# Substitutions in an antibody Fv against a bacterial antibiotic biosynthesis monooxygenase

The target was a bacterial antibiotic biosynthesis monooxygenase: MIEAVSKLFAKEDKIEDLISVFKEMVEPTKKEKGYILYEMYQDKDNPSVLIVLEQWESKEDFDAHCSSEHFYRIVPQMLACMDKESEVNICHRVA

The starting Fv, numbered sequentially along each chain, was: VH: QVQLVQSGAEVKKPGASVKVSCKAFGYTFTDYVMHWVRQAPGQGLEWVGWIIPNFGITRYAQKFQGRVTMTRDTSISTAYMELSRLRSDDTAVYYCARPLGLDFYTGLAYWGQGTMVTVSS VL: DIQMTQSPSSVSASVGDRVTIACQASQSISNFLNWYQQRPGKAPQLLIYKASSLHSGVPSRFSGSGSGTDFTLTINSLQPEDFATYYCQQSYTISWTFGGGTKLEIK

Computed backbone of the complex, before any changes:
């Protein structure tokens, strides 16, 4: 199982654009092999900070997501809305 | 203006590793994918892979899987390509290159000057 | 991977000639094909993207056409600086591939 927590830093004038393009990613992602969880949350105190939670059955499934048509189409639009490097943590559950 | 400046030429022995750097100027480094392309002397262009600097996510051509690692340091707008277990047929000029646009479908508009890597006994 | 086949592998021509270079994909790539020029000792330069769009600063004597599997680069009225190697490249899939190149030589 692959579990990932990503903190995305939106440009202040592009917060809604980033949320909108991420929403386009959600439905195709739910149809992928090995999909378990794919959600975005907004920090309550800092609206430009967005947190993505992902769970995939395997590394191969996560890698396939990162090679999918919707990833390839949508990720560049997300990057254009971001202020700086995202914080990506590949994790395992400890509690 | 967009500019990609690569590290200098390298001479390596078989079995060694090489790490080539590519420093980006004139654009927001984390907005664009960075590609690596190589060219052996007298040969054609060969795609090695790409990295998304914002996420650190990579994709490699199958022939390089397990031998190539692409990384970046966004604090200095620099991409890296490391190739391990070098062989003589890895002798080539290695280029970093950035796409024209933000999507994956446009061609590579900006190229580094190239880094010659020579692998010889 | 999608294989890209260029033909011819080399061509000899004179200044002022019209030259066509063909590129064939092993499967449909829509119009996601790019053309590059590489002069000896230099990095490649983008000529055409998305099959037919000229990159900024590229002379109008260059043109691209095609879609699906068959693509053509045309150079009208060759100039001395056009003697170079030309590559096609597909950007349809996430794993990019180049054609083998076409060397254009002065006759």
């Amino acid at each position: 199982m692959i579990e990932a927590v990503s903190k995305l830093f939106a440009k202040e004038d592009k917060i809604e654009d980033l949320i909108s393009v991420f929403k386009e990613m959600v439905e195709p992602t739910k149809k992928e092999k090995g999909y378990i969880l794919y959600e975005m949350y907004q920090d309550k105190d800092n609206p430009s900070v967005l947190i993505v939670l992902e769970q995939w059955e395997s590394k191969e499934d996560f890698d396939a997501h990162c090679s999918s048509e919707h990833f390839y189409r949508i990720v560049p639009q997300m990057l254009a809305c971001m202020d700086k490097e995202s914080e990506v943590n590949i994790c395992h559950r400890v509690a | 203006q967009v500019q990609l400046v690569q590290s200098g030429a390298e001479v390596k022995k078989p079995g060694a590793s090489v790490k080539v750097s590519c420093k980006a100027f004139g654009y927001t480094f984390t907005d664009y994918v960075m590609h690596w392309v190589r060219q052996a002397p007298g040969q054609g262009l060969e795609w090695v892979g790409w990295i998304i600097p914002n996420f650190g996510i990579t994709r490699y051509a199958q022939k390089f899987q397990g031998r190539v690692t692409m990384t970046r340091d966004t604090s200095i707008s620099t991409a890296y390509m490391e190739l391990s277990r070098l062989r003589s047929d890895d002798t080539a000029v290695y280029y970093c290159a950035r796409p024209l646009g933000l999507d994956f479908y446009t061609g590579l508009a900006y190229w580094g000057q190239g880094t010659m890597v020579t692998v010889s006994s | 991977d999608i294989q890209m086949t260029q033909s011819p592998s080399s061509v000899s021509a004179s200044v002022g000639d019209r030259v066509t270079i063909a590129c064939q994909a092993s499967q449909s790539i829509s119009n996601f094909l790019n053309w590059y020029q590489q002069r000896p000792g230099k990095a490649p330069q983008l000529l055409i993207y998305k099959a037919s769009s000229l990159h900024s600063g590229v002379p109008s004597r260059f043109s691209g056409s095609g879609s699906g599997t068959d693509f053509t680069l045309t150079i009208n009225s060759l100039q001395p600086e056009d003697f170079a190697t030309y590559y096609c490249q597909q950007s349809y899939t996430i794993s990019w591939t180049f054609g083998g190149g076409t060397k254009l030589e002065i006759k």

Every structure and binding outcome here was predicted, and nothing was measured.

## Step 1: heavy-chain N54→D/L102→G

In the starting design, the first reference, heavy-chain N54 in CDR-H2 lay against target L79 and E85 and hydrogen-bonded to the K84 backbone and to S86. Heavy-chain L102 in CDR-H3 only grazed target P76 and A80.

The pair was predicted to impair binding and was dropped. No reliable pose emerged. Aspartate lacks asparagine's side-chain hydrogen-bond donor and brings negative charge near target E85, although glycine may also have loosened CDR-H3.

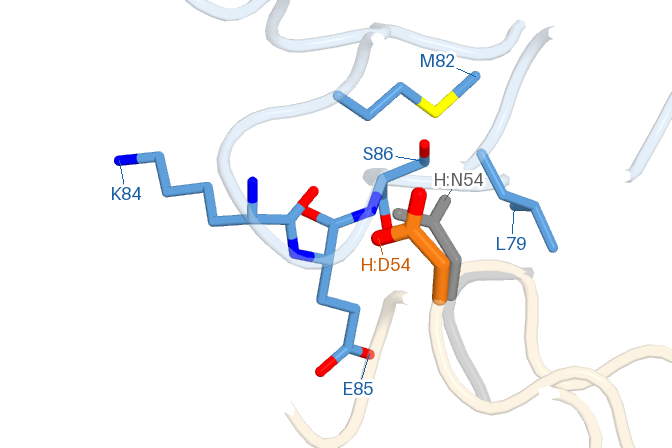
Heavy-chain N54→D overlaid on the reference pose, with the old side chain gray, the new one orange, and target L79, K84, E85 and S86 blue. Here and below, any dashes link polar atoms that lie close in one sampled model; the text counts only contacts that most of the models share.

## Step 2: heavy-chain T30→I/light-chain I94→S

Heavy-chain T30 in CDR-H1 brushed target L79 and E85, while light-chain I94 in CDR-L3 rested on target S67 and Y72.

Predicted affinity rose sharply, and this variant became the reference. Heavy-chain I30 leaned on target K84, and light-chain S94 kept the contact with target Y72. Isoleucine may suit the lysine's hydrocarbon stem, and serine the polar surroundings of target S67, but their contributions could not be separated.

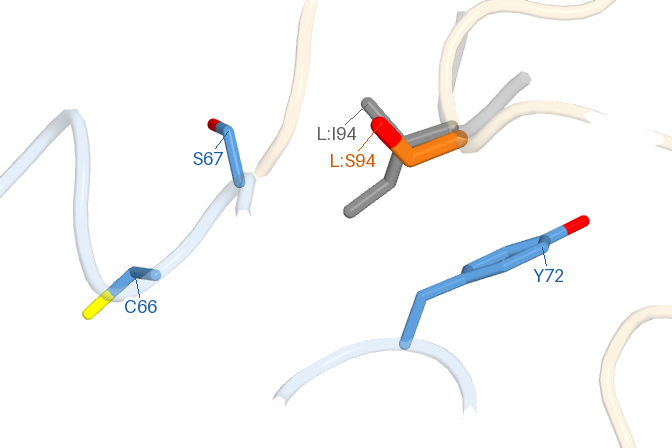
Light-chain I94→S with target C66, S67 and Y72.

## Step 3: heavy-chain R59→S/D103→Y

Heavy-chain R59 in CDR-H2 touched and hydrogen-bonded to target S67. Heavy-chain D103 in CDR-H3 scarcely reached target P76.

The result was a large predicted loss, so the reference stood. The variant could not be placed with confidence. Serine was probably too short to reach target S67, and tyrosine may have crowded CDR-H3.

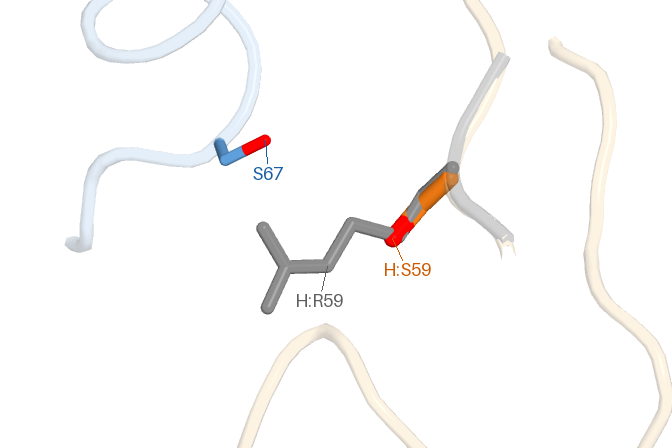
Heavy-chain R59→S overlaid on the reference pose, with target S67.

## Step 4: heavy-chain F55→Y

Heavy-chain F55 in CDR-H2 nestled among target V75, L79, M82 and S86.

This substitution alone was predicted to be strongly deleterious and was discarded. It left no dependable pose. Tyrosine adds only a hydroxyl, so this largely hydrophobic patch probably lacked either the room or a hydrogen-bond partner for it.

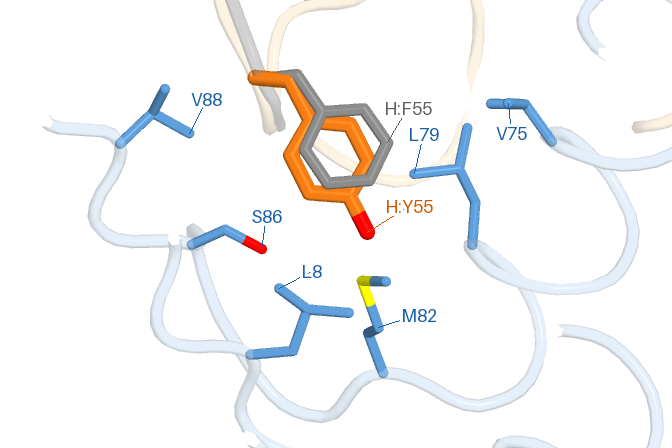
Heavy-chain F55→Y overlaid on the reference pose, with target L8, V75, L79, M82 and V88.

## Step 5: heavy-chain I52→F/F55→D

Heavy-chain I52 in CDR-H2 contacted target F71 and L79, next to the patch covered by heavy-chain F55.

Predicted affinity fell steeply, and neither substitution was kept. The new contacts could not be assigned. Burying aspartate against nonpolar side chains was probably costly, and the bulkier phenylalanine may have added a clash.

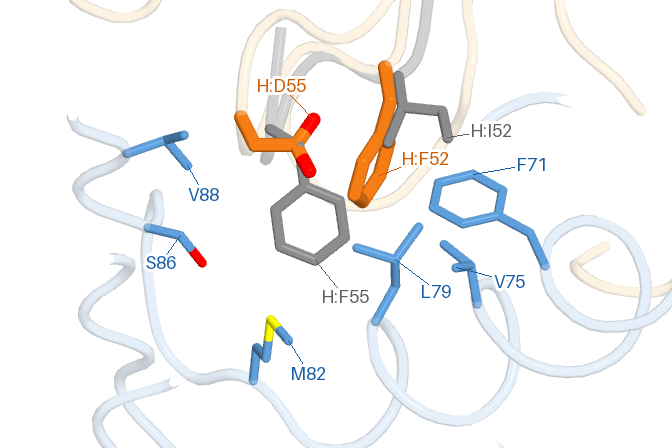
Heavy-chain I52→F/F55→D overlaid on the reference pose, with target F71, V75, L79 and M82.

## Step 6: light-chain T93→N/W96→P

Both CDR-L3 residues hydrogen-bonded to target Y72, light-chain T93 doing so through its backbone.

The pair was predicted to be neutral, leaving the reference unchanged. Light-chain N93 retained the backbone bond, which needs no particular side chain, whereas P96 made no consistent target contact. The tryptophan's hydrogen bond therefore seemed dispensable, unless the asparagine compensated for it.

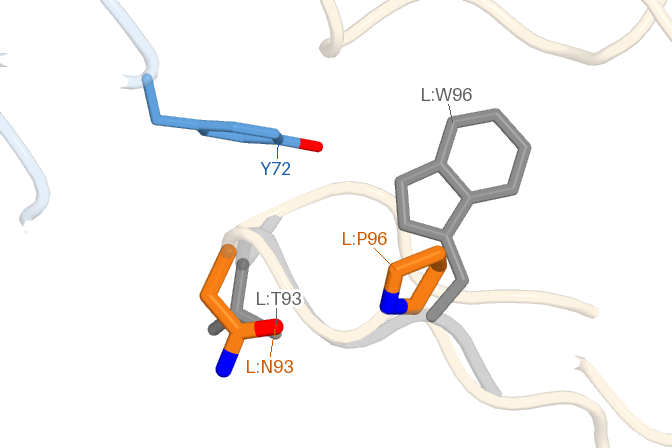
Light-chain T93→N/W96→P with target Y72.

## Step 7: heavy-chain D31→P/N54→Y

Heavy-chain D31 in CDR-H1 only skimmed target L79 in the reference, while heavy-chain N54 held its hydrogen bonds to target K84 and S86.

These substitutions were predicted to impair binding severely and were set aside. No convincing complex was obtained. Tyrosine probably could not reproduce the compact amide's bonding, and proline may have distorted CDR-H1.

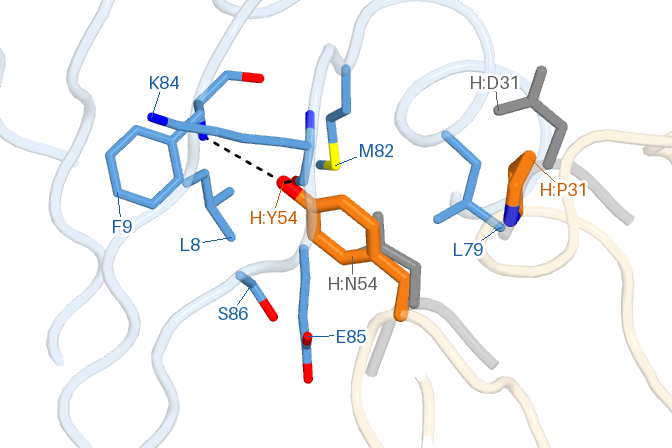
Heavy-chain D31→P/N54→Y with target L79, K84, E85 and S86.

## Step 8: heavy-chain N54→R/F104→L

Heavy-chain N54 engaged the target loop from K84 to S86. Heavy-chain F104 in CDR-H3 sat against target Y72 and P76, with its backbone hydrogen-bonded to Y72.

Predicted affinity decreased greatly, and the reference was retained. The binding mode was uncertain. Arginine was plausibly too long for the asparagine's site, while leucine offered the target helix less surface than an aromatic ring.

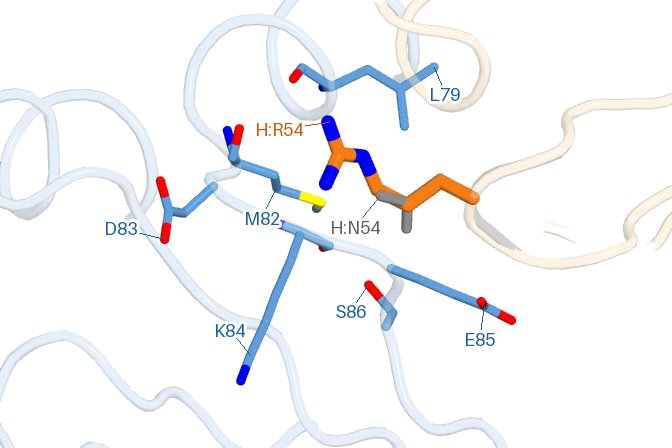
Heavy-chain N54→R overlaid on the reference pose, with target L79, D83, K84, E85 and S86.

## Step 9: heavy-chain Y105→E/light-chain S94→I

Heavy-chain Y105 in CDR-H3 and light-chain S94 both touched target Y72. The light-chain substitution restored the starting residue.

The combination was predicted to be deleterious and was not carried forward. Light-chain I94 contacted target S67 and Y72 again, but heavy-chain E105 left target Y72 and merely grazed R73. Lost packing on the target tyrosine may explain this, though the isoleucine, also on the losing side of step 2, could share responsibility.

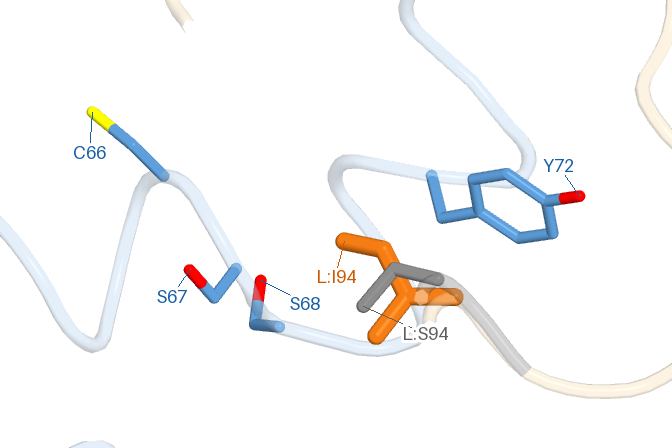
Light-chain S94→I with target C66, S67, S68 and Y72.

## Step 10: heavy-chain F55→S/R59→T

Heavy-chain F55 covered the patch around target L79 and M82, and heavy-chain R59 bonded to target S67.

A large predicted loss followed, and the reference stayed. No trustworthy pose was found. Serine probably left the hydrophobic patch unfilled, and threonine may have fallen short of target S67.

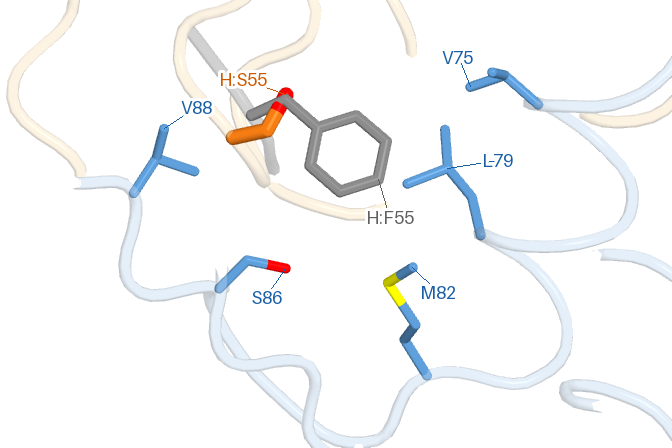
Heavy-chain F55→S with target V75, L79, M82, S86 and V88.

## Step 11: heavy-chain I30→W/F55→Y

Heavy-chain I30 rested on target K84, and heavy-chain F55 on target V75, L79, M82 and S86.

Predicted affinity fell far below that of the reference, which was kept. The variant's placement was unresolved. Given step 4, the tyrosine could account for the loss by itself, so little could be inferred about the tryptophan except that it provided no rescue.

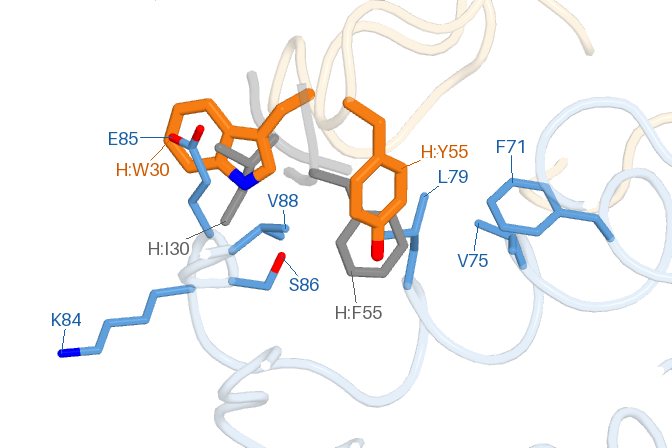
Heavy-chain I30→W/F55→Y with target V75, L79, K84, E85 and S86.

## Step 12: heavy-chain G101→T/Y105→R

In CDR-H3, heavy-chain G101 had no persistent target contact, while Y105 lay against target Y72.

The pair was predicted to improve binding and became the reference. Heavy-chain R105 still lay against target Y72, and heavy-chain T101 stayed off the target. Nearby, heavy-chain F104 gained contact with target F71 and V75, and light-chain S94 hydrogen-bonded to target S67. Heavy-chain I57 lost target F71, and light-chain T93 and W96 lost their bonds to target Y72. Either substitution may have reshaped CDR-H3 so that its phenylalanine sat more fully on the helix.

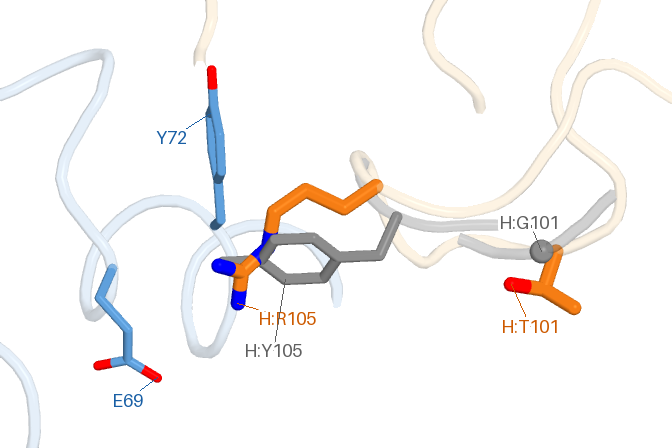
Heavy-chain G101→T/Y105→R with target E69 and Y72, the earlier binder overlaid on the new pose.

## Step 13: heavy-chain N54→W/light-chain T93→W

Heavy-chain N54 touched target L79 and bonded to K84 and S86. Light-chain T93 now only brushed target Y72.

Predicted affinity decreased sharply, and both substitutions were rejected. The variant had no well-defined pose. An indole was probably too bulky beside the target loop, although the light-chain tryptophan may also have contributed.

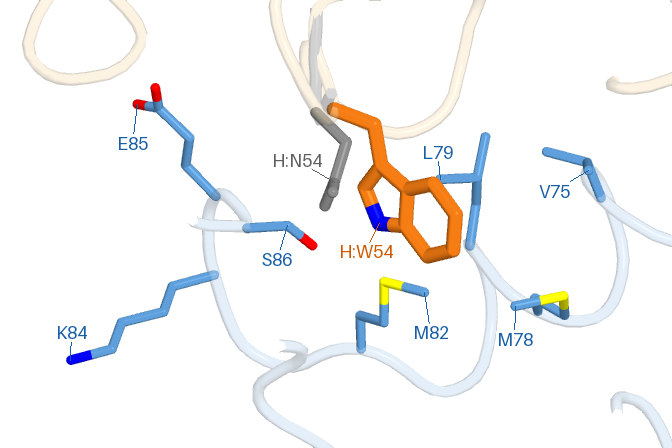
Heavy-chain N54→W overlaid on the reference pose, with target L79, M82, K84, E85 and S86.

## Step 14: heavy-chain D31→K

Heavy-chain D31 had formed a salt bridge with target K11 in the starting design, but in the reference it only grazed target L79.

The charge reversal gave a predicted gain and became the reference. Heavy-chain K31 formed a salt bridge with target D83 and hydrogen-bonded to the target A80 backbone. Heavy-chain I30, I57 and L102 also picked up contacts with target D83, F71 and A80, respectively. These additions apparently outweighed the like charge of nearby target K11.

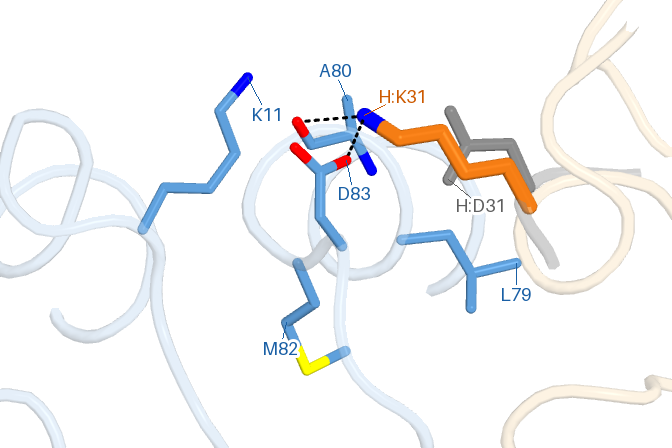
Heavy-chain D31→K with target K11, L79, A80 and D83.

## Step 15: heavy-chain N54→D/light-chain T93→L

Heavy-chain N54 still bonded to target K84 and S86, and light-chain T93 hardly met target Y72.

Predicted affinity fell, so the reference was unchanged. Light-chain L93 settled against target Y72. Heavy-chain D54 touched target L79, E85 and S86 and kept some bonding to S86, but lost the K84 backbone bond. Heavy-chain K31 lost its bonds to target A80 and D83, and heavy-chain I30 also parted from D83. As in step 1, exchanging an amide for a carboxylate may have unsettled the hold on this loop, though the leucine's effect was not isolated.

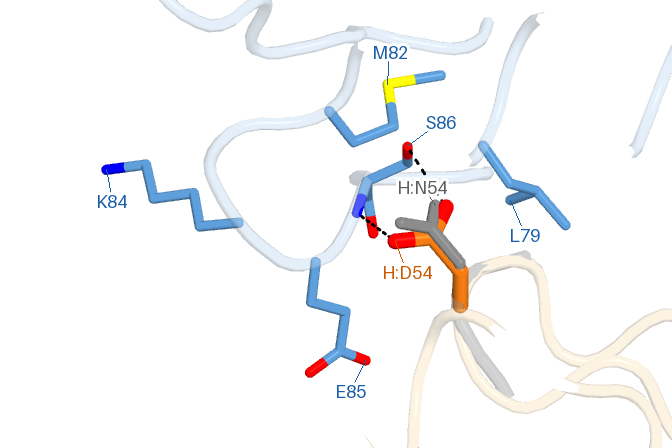
Heavy-chain N54→D with target L79, K84, E85 and S86.

## The resulting design and the target's preferences

The best design came from step 14 and showed a large predicted gain over the start. It carried heavy-chain T30→I/D31→K/G101→T/Y105→R and light-chain I94→S: VH: QVQLVQSGAEVKKPGASVKVSCKAFGYTFIKYVMHWVRQAPGQGLEWVGWIIPNFGITRYAQKFQGRVTMTRDTSISTAYMELSRLRSDDTAVYYCARPLTLDFRTGLAYWGQGTMVTVSS VL: DIQMTQSPSSVSASVGDRVTIACQASQSISNFLNWYQQRPGKAPQLLIYKASSLHSGVPSRFSGSGSGTDFTLTINSLQPEDFATYYCQQSYTSSWTFGGGTKLEIK

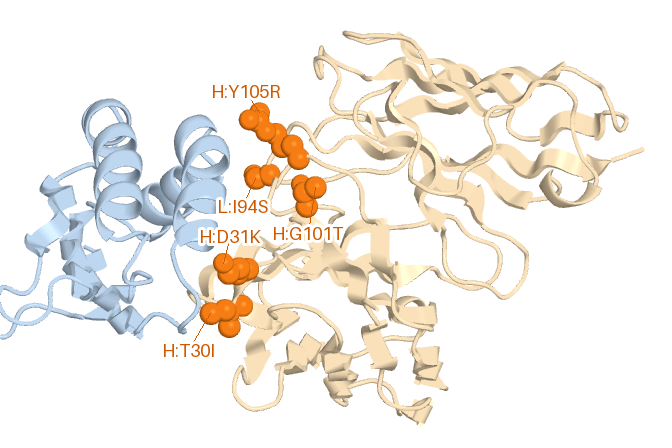
The final complex, with the target pale blue, the binder pale orange, and side chains differing from the start as orange spheres.

The predictions favored a hydrophobic center, with heavy-chain F55 on target L79, M82 and V88, and heavy-chain I52, I57 and F104 along the helical surface around target F71. Target Y72 was covered by heavy-chain W50, F104 and R105 and by the small, polar light-chain S94.

At the target loop from D83 to S86, they favored a compact neutral amide at heavy-chain 54 and lysine at heavy-chain 31. Heavy-chain I30 added nonpolar contact, while heavy-chain framework residues R72 and T74, never varied, engaged target E85. Of the retained substitutions, only D31→K was tested alone.

The clearest thing to avoid was a polar group at heavy-chain 55, even tyrosine's hydroxyl. With less certainty, because the substitutions came in pairs, the predictions also disfavored charged or bulky residues at heavy-chain 54, short ones at heavy-chain 59, and an acid at heavy-chain 105.